The target is an Imm26 family immunity protein from Pectobacteriaceae.

Target sequence: MVNEISVVKMDVSKKPKRPIKGDVFYFKTNKNEYLYGQVVLADLAVGPFKNTLLICIFDKKTMELQGEVSSNGCEFLVPPIITDESCWKNGYFFYLGNESFDEDVLDDFLFVNPLNNRAYDLSGNLYEGSREGKVVGERALCYFENVIKIIECKLNERFMPN

Starting minibinder sequence: MTYKEALKKAKKSKKMRKKIKEKALEFIEHFEGEFEALSEKFVDDLDMDDDSKIAFTILIQFGKESGGNIEEMIEMVKEEFK

All structures and effects on binding described here are computed, not measured.

## Variant 1: Glu32→Asn and Leu46→Phe

Changing the starting binder by Glu32→Asn and Leu46→Phe is expected to enhance affinity. Glu32, in a loop, holds its negative charge close to the target's Glu138. The neutral Asn instead hydrogen-bonds to target Glu138 and Asn146, while keeping the backbone hydrogen bonds to Leu141 and Tyr143.

Binder Leu46, also in a loop, makes no lasting contact, whereas Phe reaches the target's Phe49, Asp84 and Leu141, although binder Met48 leaves Phe49. Relief of repulsion and added packing are both plausible causes, and they cannot be separated here. This becomes the best design so far.

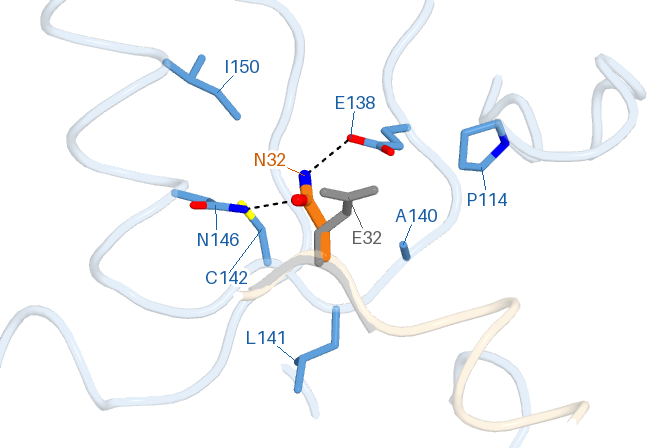
Glu32→Asn, with the old side chain in gray, the new one in orange and target residues, including Glu138, Leu141 and Asn146, in blue. Only one of the repeated predictions is pictured each time, with dashes for its possible hydrogen bonds; the text goes by what most predictions agree on, which may be fewer bonds.

## Variant 2: Glu29→Leu

Glu29→Leu, in the binder's second helix, is computed to be neutral. Glu lies against the target's Asn113 and Leu115 and hydrogen-bonds to Asn113. Leu touches the same pair and bonds to Asn113 through its backbone, which suggests that the carboxylate is dispensable. Glu29 stays.

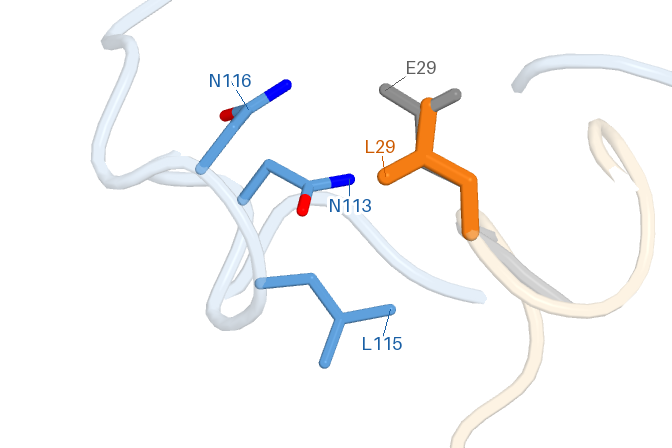
Glu29→Leu beside target Asn113, Leu115 and Asn116.

## Variant 3: Leu38→Gly and Phe46→Leu

Together, Leu38→Gly and Phe46→Leu are expected to reduce affinity sharply. In the best design so far, these loop residues cover a largely hydrophobic target surface: Leu38 meets Tyr143, and Phe46 meets Phe49, Asp84 and Leu141. The variant cannot be placed reliably on the target, so its contacts are unknown. Lost nonpolar bulk and the flexibility of glycine may both contribute. Neither change is kept.

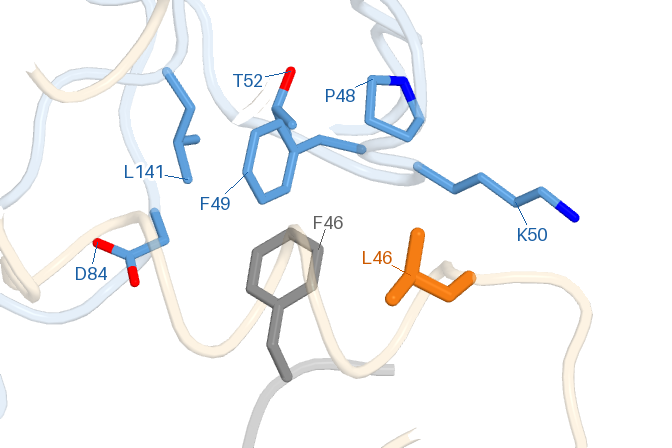
Phe46→Leu, overlaid on the earlier design's pose, near target Phe49, Asp84 and Leu141.

## Variant 4: Glu34→Lys and Ser52→Asp

Predicted affinity hardly moves with Glu34→Lys and Ser52→Asp. The binder's loop residue Glu34 forms a salt bridge with target Lys149 but also sits near target Glu145, so attraction and repulsion may roughly cancel. Lys only grazes Glu145. Position 52, in the binder's fourth helix, has no consistent contact as either Ser or Asp. Extra packing by binder Phe42 and Met48 brings no net gain, and the changes are set aside.

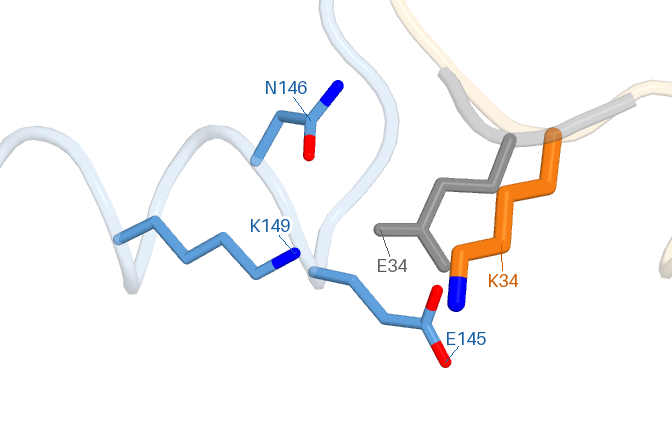
Glu34→Lys with target Glu145, Asn146 and Lys149.

## Variant 5: Glu26→Ser

Glu26→Ser gives a better predicted binder. From the second helix, Glu rests against Gly47 and Pro48 in a target loop, while Ser touches only Pro48. No new contact explains the gain, though a small neutral side chain may cost less than a carboxylate to shield from water beside this uncharged surface. Ser26 is carried forward.

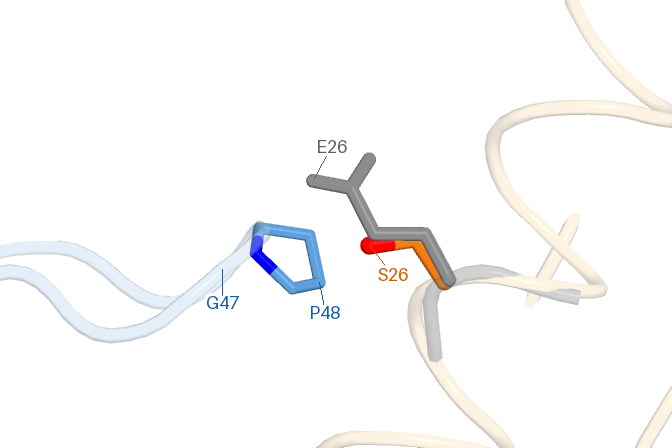
Glu26→Ser next to target Gly47 and Pro48.

## Variant 6: His30→Asn

His30→Asn, also in the second helix, is computed to be strongly unfavorable. His lies along the target loop from Val46 to Phe49, hydrogen-bonds to Arg139 and pairs its backbone with that of Leu141. Asn retains both bonds but loses Gly47. The binder also shifts on the target, and its Glu29 no longer rests against target Asn113. The shorter side chain may be able to keep its bonds only by displacing the binder. His30 is retained.

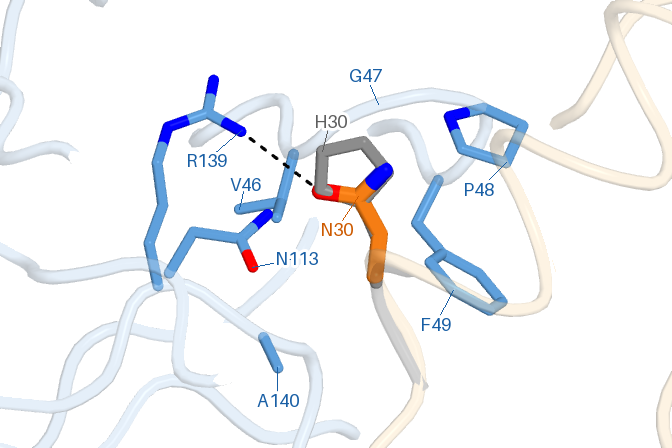
His30→Asn among target Val46, Gly47, Pro48, Phe49 and Arg139.

## Variant 7: Phe42→Val

In the binder's third helix, Phe42→Val is expected to help. Both side chains touch target Tyr143, and the differences appear elsewhere. Binder Phe46 now reaches Tyr143 too, and binder Asp47 settles against target Lys50 with a hydrogen bond between their backbones. In exchange, binder Ser26 leaves target Pro48, and Asn32 loses a backbone hydrogen bond to target Asn146. Removing the ring may give the neighboring binder loop room to sit closer. Val42 joins the best design so far.

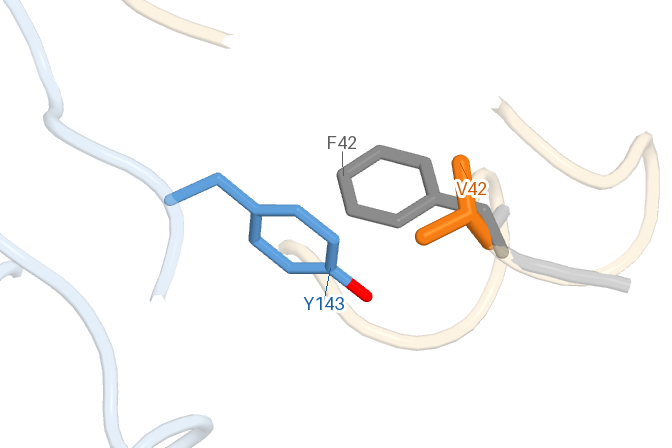
Phe42→Val beside target Tyr143.

## Variant 8: Asn32→His

Asn32→His is expected neither to help nor to hurt. His reproduces the hydrogen bonds to target Glu138 and Asn146 and the backbone pairing with Leu141 and Tyr143, adding some packing against Asn146. This loop site appears to accept either polar hydrogen-bond donor. The design keeps Asn32.

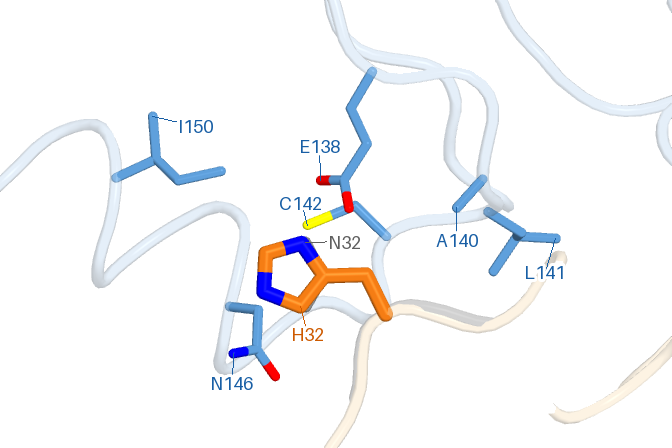
Asn32→His with target Glu138, Leu141, Cys142 and Asn146.

## Variant 9: Glu34→Gly and Met48→Gly

The variant carrying Glu34→Gly and Met48→Gly is a much poorer predicted binder. Position 34 gives up its salt bridge to target Lys149 and a hydrogen bond to Asn146. Binder Met48 only brushes target Pro48, so little direct contact is lost there. However, binder Phe46 also comes away from target Asp84, Leu141 and Tyr143, suggesting that one or both glycines loosen the loops that present the binding residues. Both changes are dropped.

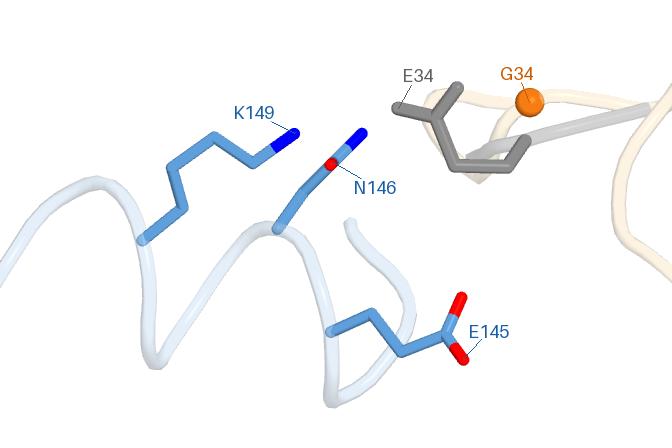
Glu34→Gly near target Glu145, Asn146 and Lys149.

## Variant 10: Phe46→Ile

With Phe46→Ile, computed affinity stays about level. Ile covers the same target residues, Phe49, Asp84, Leu141 and Tyr143, so an aromatic ring seems unnecessary here. Nearby contacts are traded: binder Asp45 engages target Ser86 and Lys89, while binder Asp47 releases target Lys50 and Asn51. Phe46 remains in place.

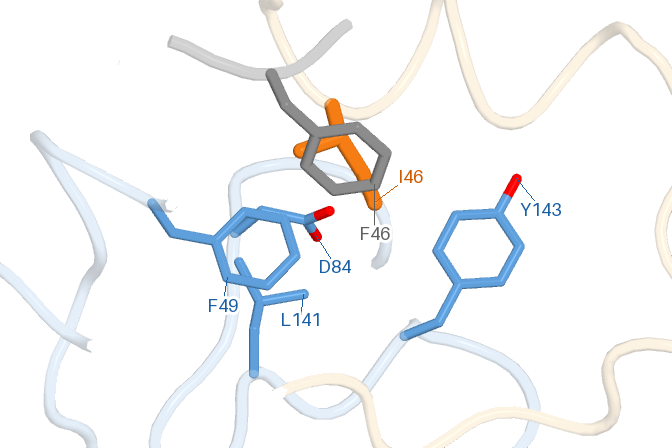
Phe46→Ile against target Phe49, Asp84, Leu141 and Tyr143.

## Variant 11: Glu29→Tyr

Glu29→Tyr is expected to leave affinity essentially unchanged. Tyr keeps the contact with target Leu115, leans on Asn116 in place of Asn113, and hydrogen-bonds to Asn113 through the backbone. Binder His30 loses touch with target Pro48. Since acidic, aliphatic and aromatic side chains fare alike, position 29 looks permissive. The change is not adopted.

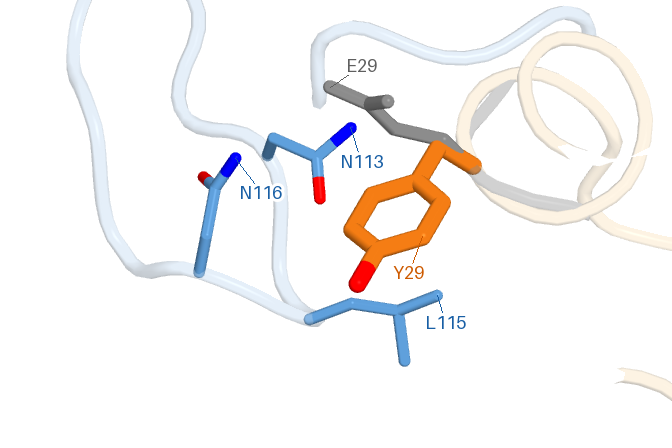
Glu29→Tyr alongside target Asn113, Leu115 and Asn116.

## Variant 12: His30→Asn in the Val42 design

His30→Asn, now made in the binder that carries Val42, is expected to hurt severely. His contacts the target's Val46, Gly47 and Pro48 and bonds to Arg139 and Leu141. With Asn, no dependable bound arrangement emerges, so new contacts cannot be read. The same penalty in two backgrounds points to a poor fit of Asn itself, and His30 stays.

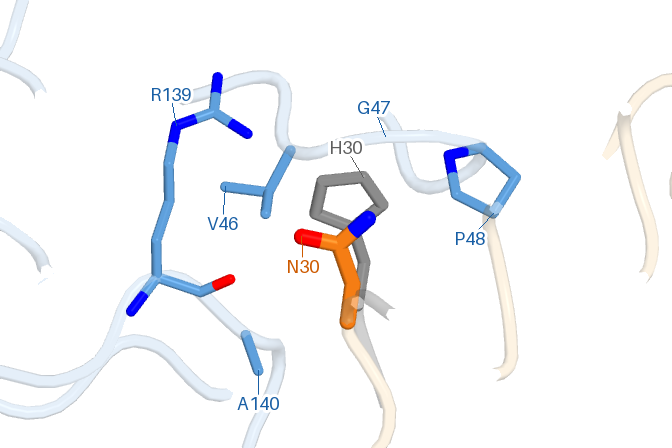
His30→Asn, superimposed on the earlier design's pose, with target Val46, Gly47, Pro48 and Arg139.

## Variant 13: His30→Gln

His30→Gln yields a predicted binder on a par with the best design so far. Gln loses target Val46 but keeps Gly47, Pro48 and the bonds to Arg139 and Leu141. It is one methylene longer than Asn and can place a polar group about as far out as the His ring does. Reach may therefore matter more than aromaticity at this site. The design continues with His30.

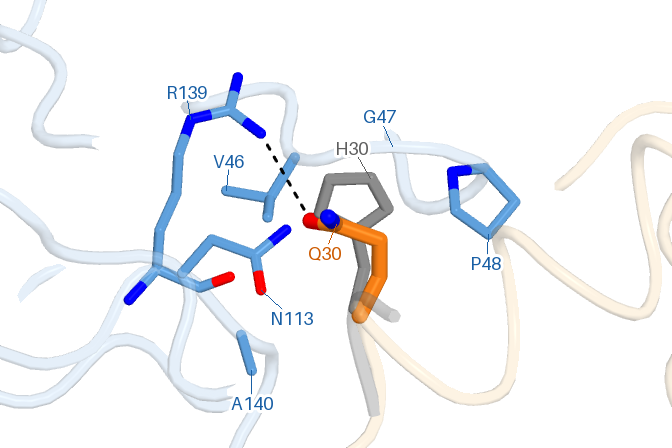
His30→Gln amid target Val46, Gly47, Pro48 and Arg139.

## Variant 14: Phe31→Tyr and Leu38→Asp

Combining the loop changes Phe31→Tyr and Leu38→Asp is computed to be highly unfavorable. Phe31 nestles among target Phe49, Leu141 and Tyr143, and Tyr loses the Leu141 contact. Asp38 abandons the contact that Leu makes with Tyr143. Binder Asp47 also parts from target Lys50 and Asn51, and a few new contacts elsewhere do not compensate. Each change brings a polar group to a hydrophobic patch, so either could be responsible. Neither is carried forward.

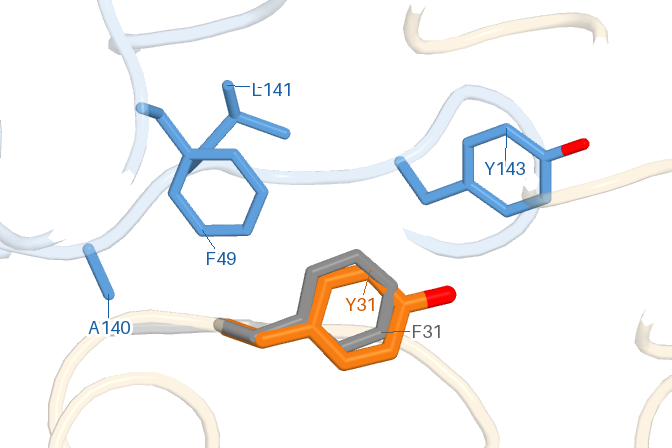
Phe31→Tyr with target Phe49, Ala140, Leu141 and Tyr143.

## Variant 15: His30→Glu and Phe56→Leu

His30→Glu with Phe56→Leu is expected to reduce affinity greatly. The modelled complex is too uncertain to show what replaces the contacts of His30. Glu has the reach of the tolerated Gln, so its charge may be costly beside target Val46 and Pro48, even with Arg139 nearby. Binder Phe56, in the fourth helix, has no persistent target contact in the best design so far, but it could support the fold. The cause remains unresolved, and the pair is discarded.

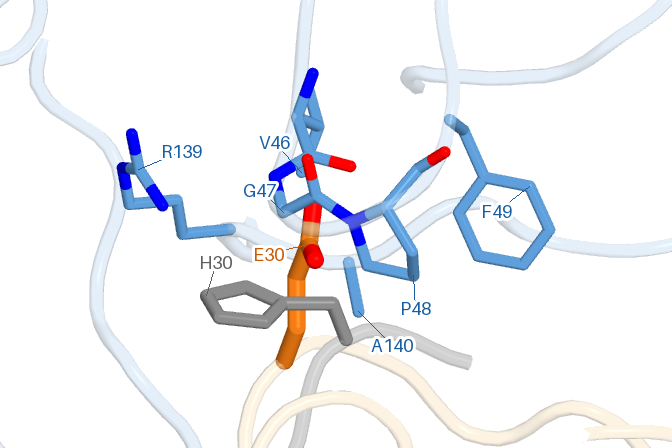
His30→Glu, placed on the earlier design's pose, near target Val46, Pro48, Phe49 and Arg139.

## Variant 16: Phe31→Leu and Phe46→Ser

A far poorer predicted binder results from Phe31→Leu and Phe46→Ser. Both original rings press on the target's Phe49, Leu141 and Tyr143, and without them the binder finds no well-defined position. Shrinking one side chain while making the other small and polar probably leaves too little nonpolar surface to cover this patch. Both phenylalanines are kept.

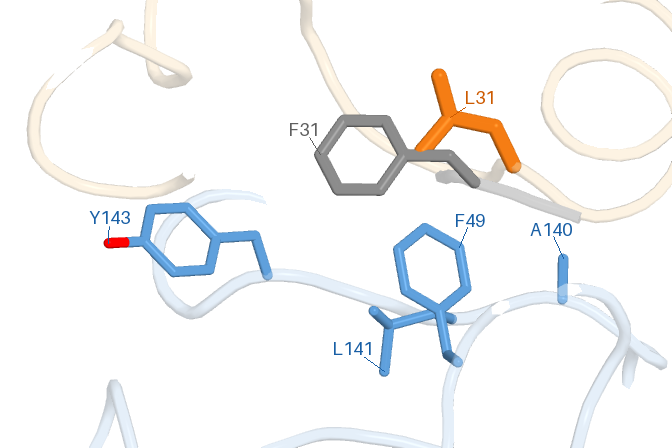
Phe31→Leu beside target Phe49, Leu141 and Tyr143.

## Variant 17: Phe27→Val and Ala37→Lys

Phe27→Val and Ala37→Lys together are expected to enhance affinity greatly. In the second helix, Phe27 touches target Pro48 and Phe49, whereas Val touches only Pro48. Binder Met48 now packs against both of those residues and binder Phe56 reaches Phe49, although Phe46 leaves target Asp84. The smaller Val may let its neighbors close around the target loop.

Binder Ala37, in a loop, has no regular partner, and Lys puts a positive charge near target Lys149. That offers no obvious benefit, but neither change is tested alone. Both are kept.

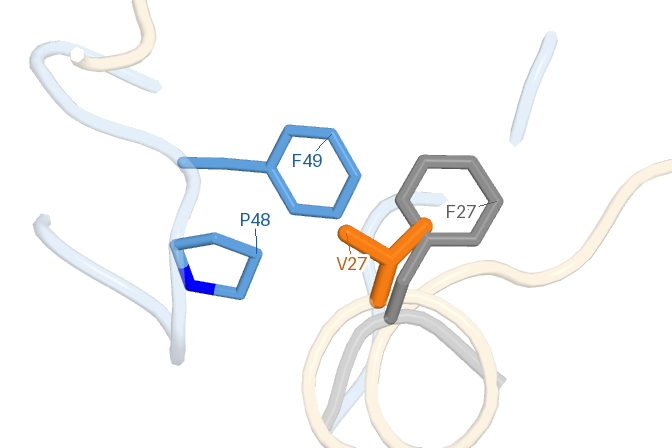
Phe27→Val next to target Pro48 and Phe49.

## The resulting design

Variant 17 is the best design overall and a far better predicted binder than the start. It carries Glu26→Ser, Phe27→Val, Glu32→Asn, Ala37→Lys, Phe42→Val and Leu46→Phe, and its interface is modelled with confidence.

Final sequence: MTYKEALKKAKKSKKMRKKIKEKALSVIEHFNGEFEKLSEKVVDDFDMDDDSKIAFTILIQFGKESGGNIEEMIEMVKEEFK

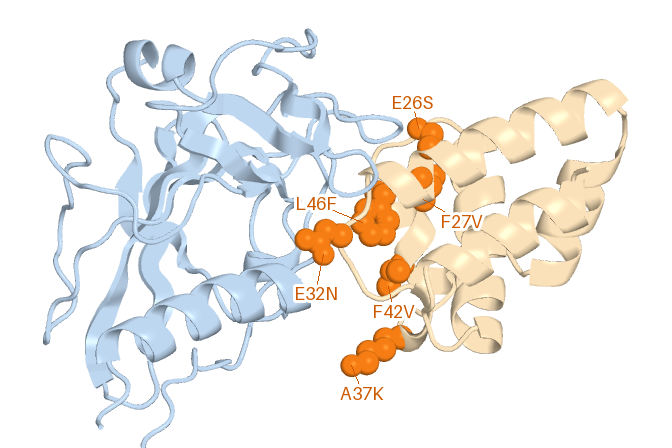
The whole final complex, with the target in pale blue, the binder in pale orange and side chains that differ from the start as orange spheres.

## What the target wants from a binder

The predictions favor hydrophobic cover for the target's Phe49, Leu141 and Tyr143. Binder Phe31 and Phe46 touch all three, flanked by Leu38, Met48 and Phe56, and Ile serves about as well at position 46. More bulk is not always preferred: the best design has the smaller Ser26 and Val42, as well as Val27, which is tested only alongside Lys37.

Among the polar contacts, binder positions 30 and 32 anchor the backbone to target Leu141, with 32 also bonding to Tyr143. The models prefer His or Gln at 30, reaching Arg139, and Asn or His at 32, bonding to Glu138 and Asn146. Position 29 tolerates varied side chains.

The clearest thing to avoid is Asn at binder position 30. Paired changes also argue, less directly, against acidic residues at 30, 32 and 38, glycines in the contacting loops, and smaller or more polar replacements for the hydrophobic side chains at 31, 38 and 46.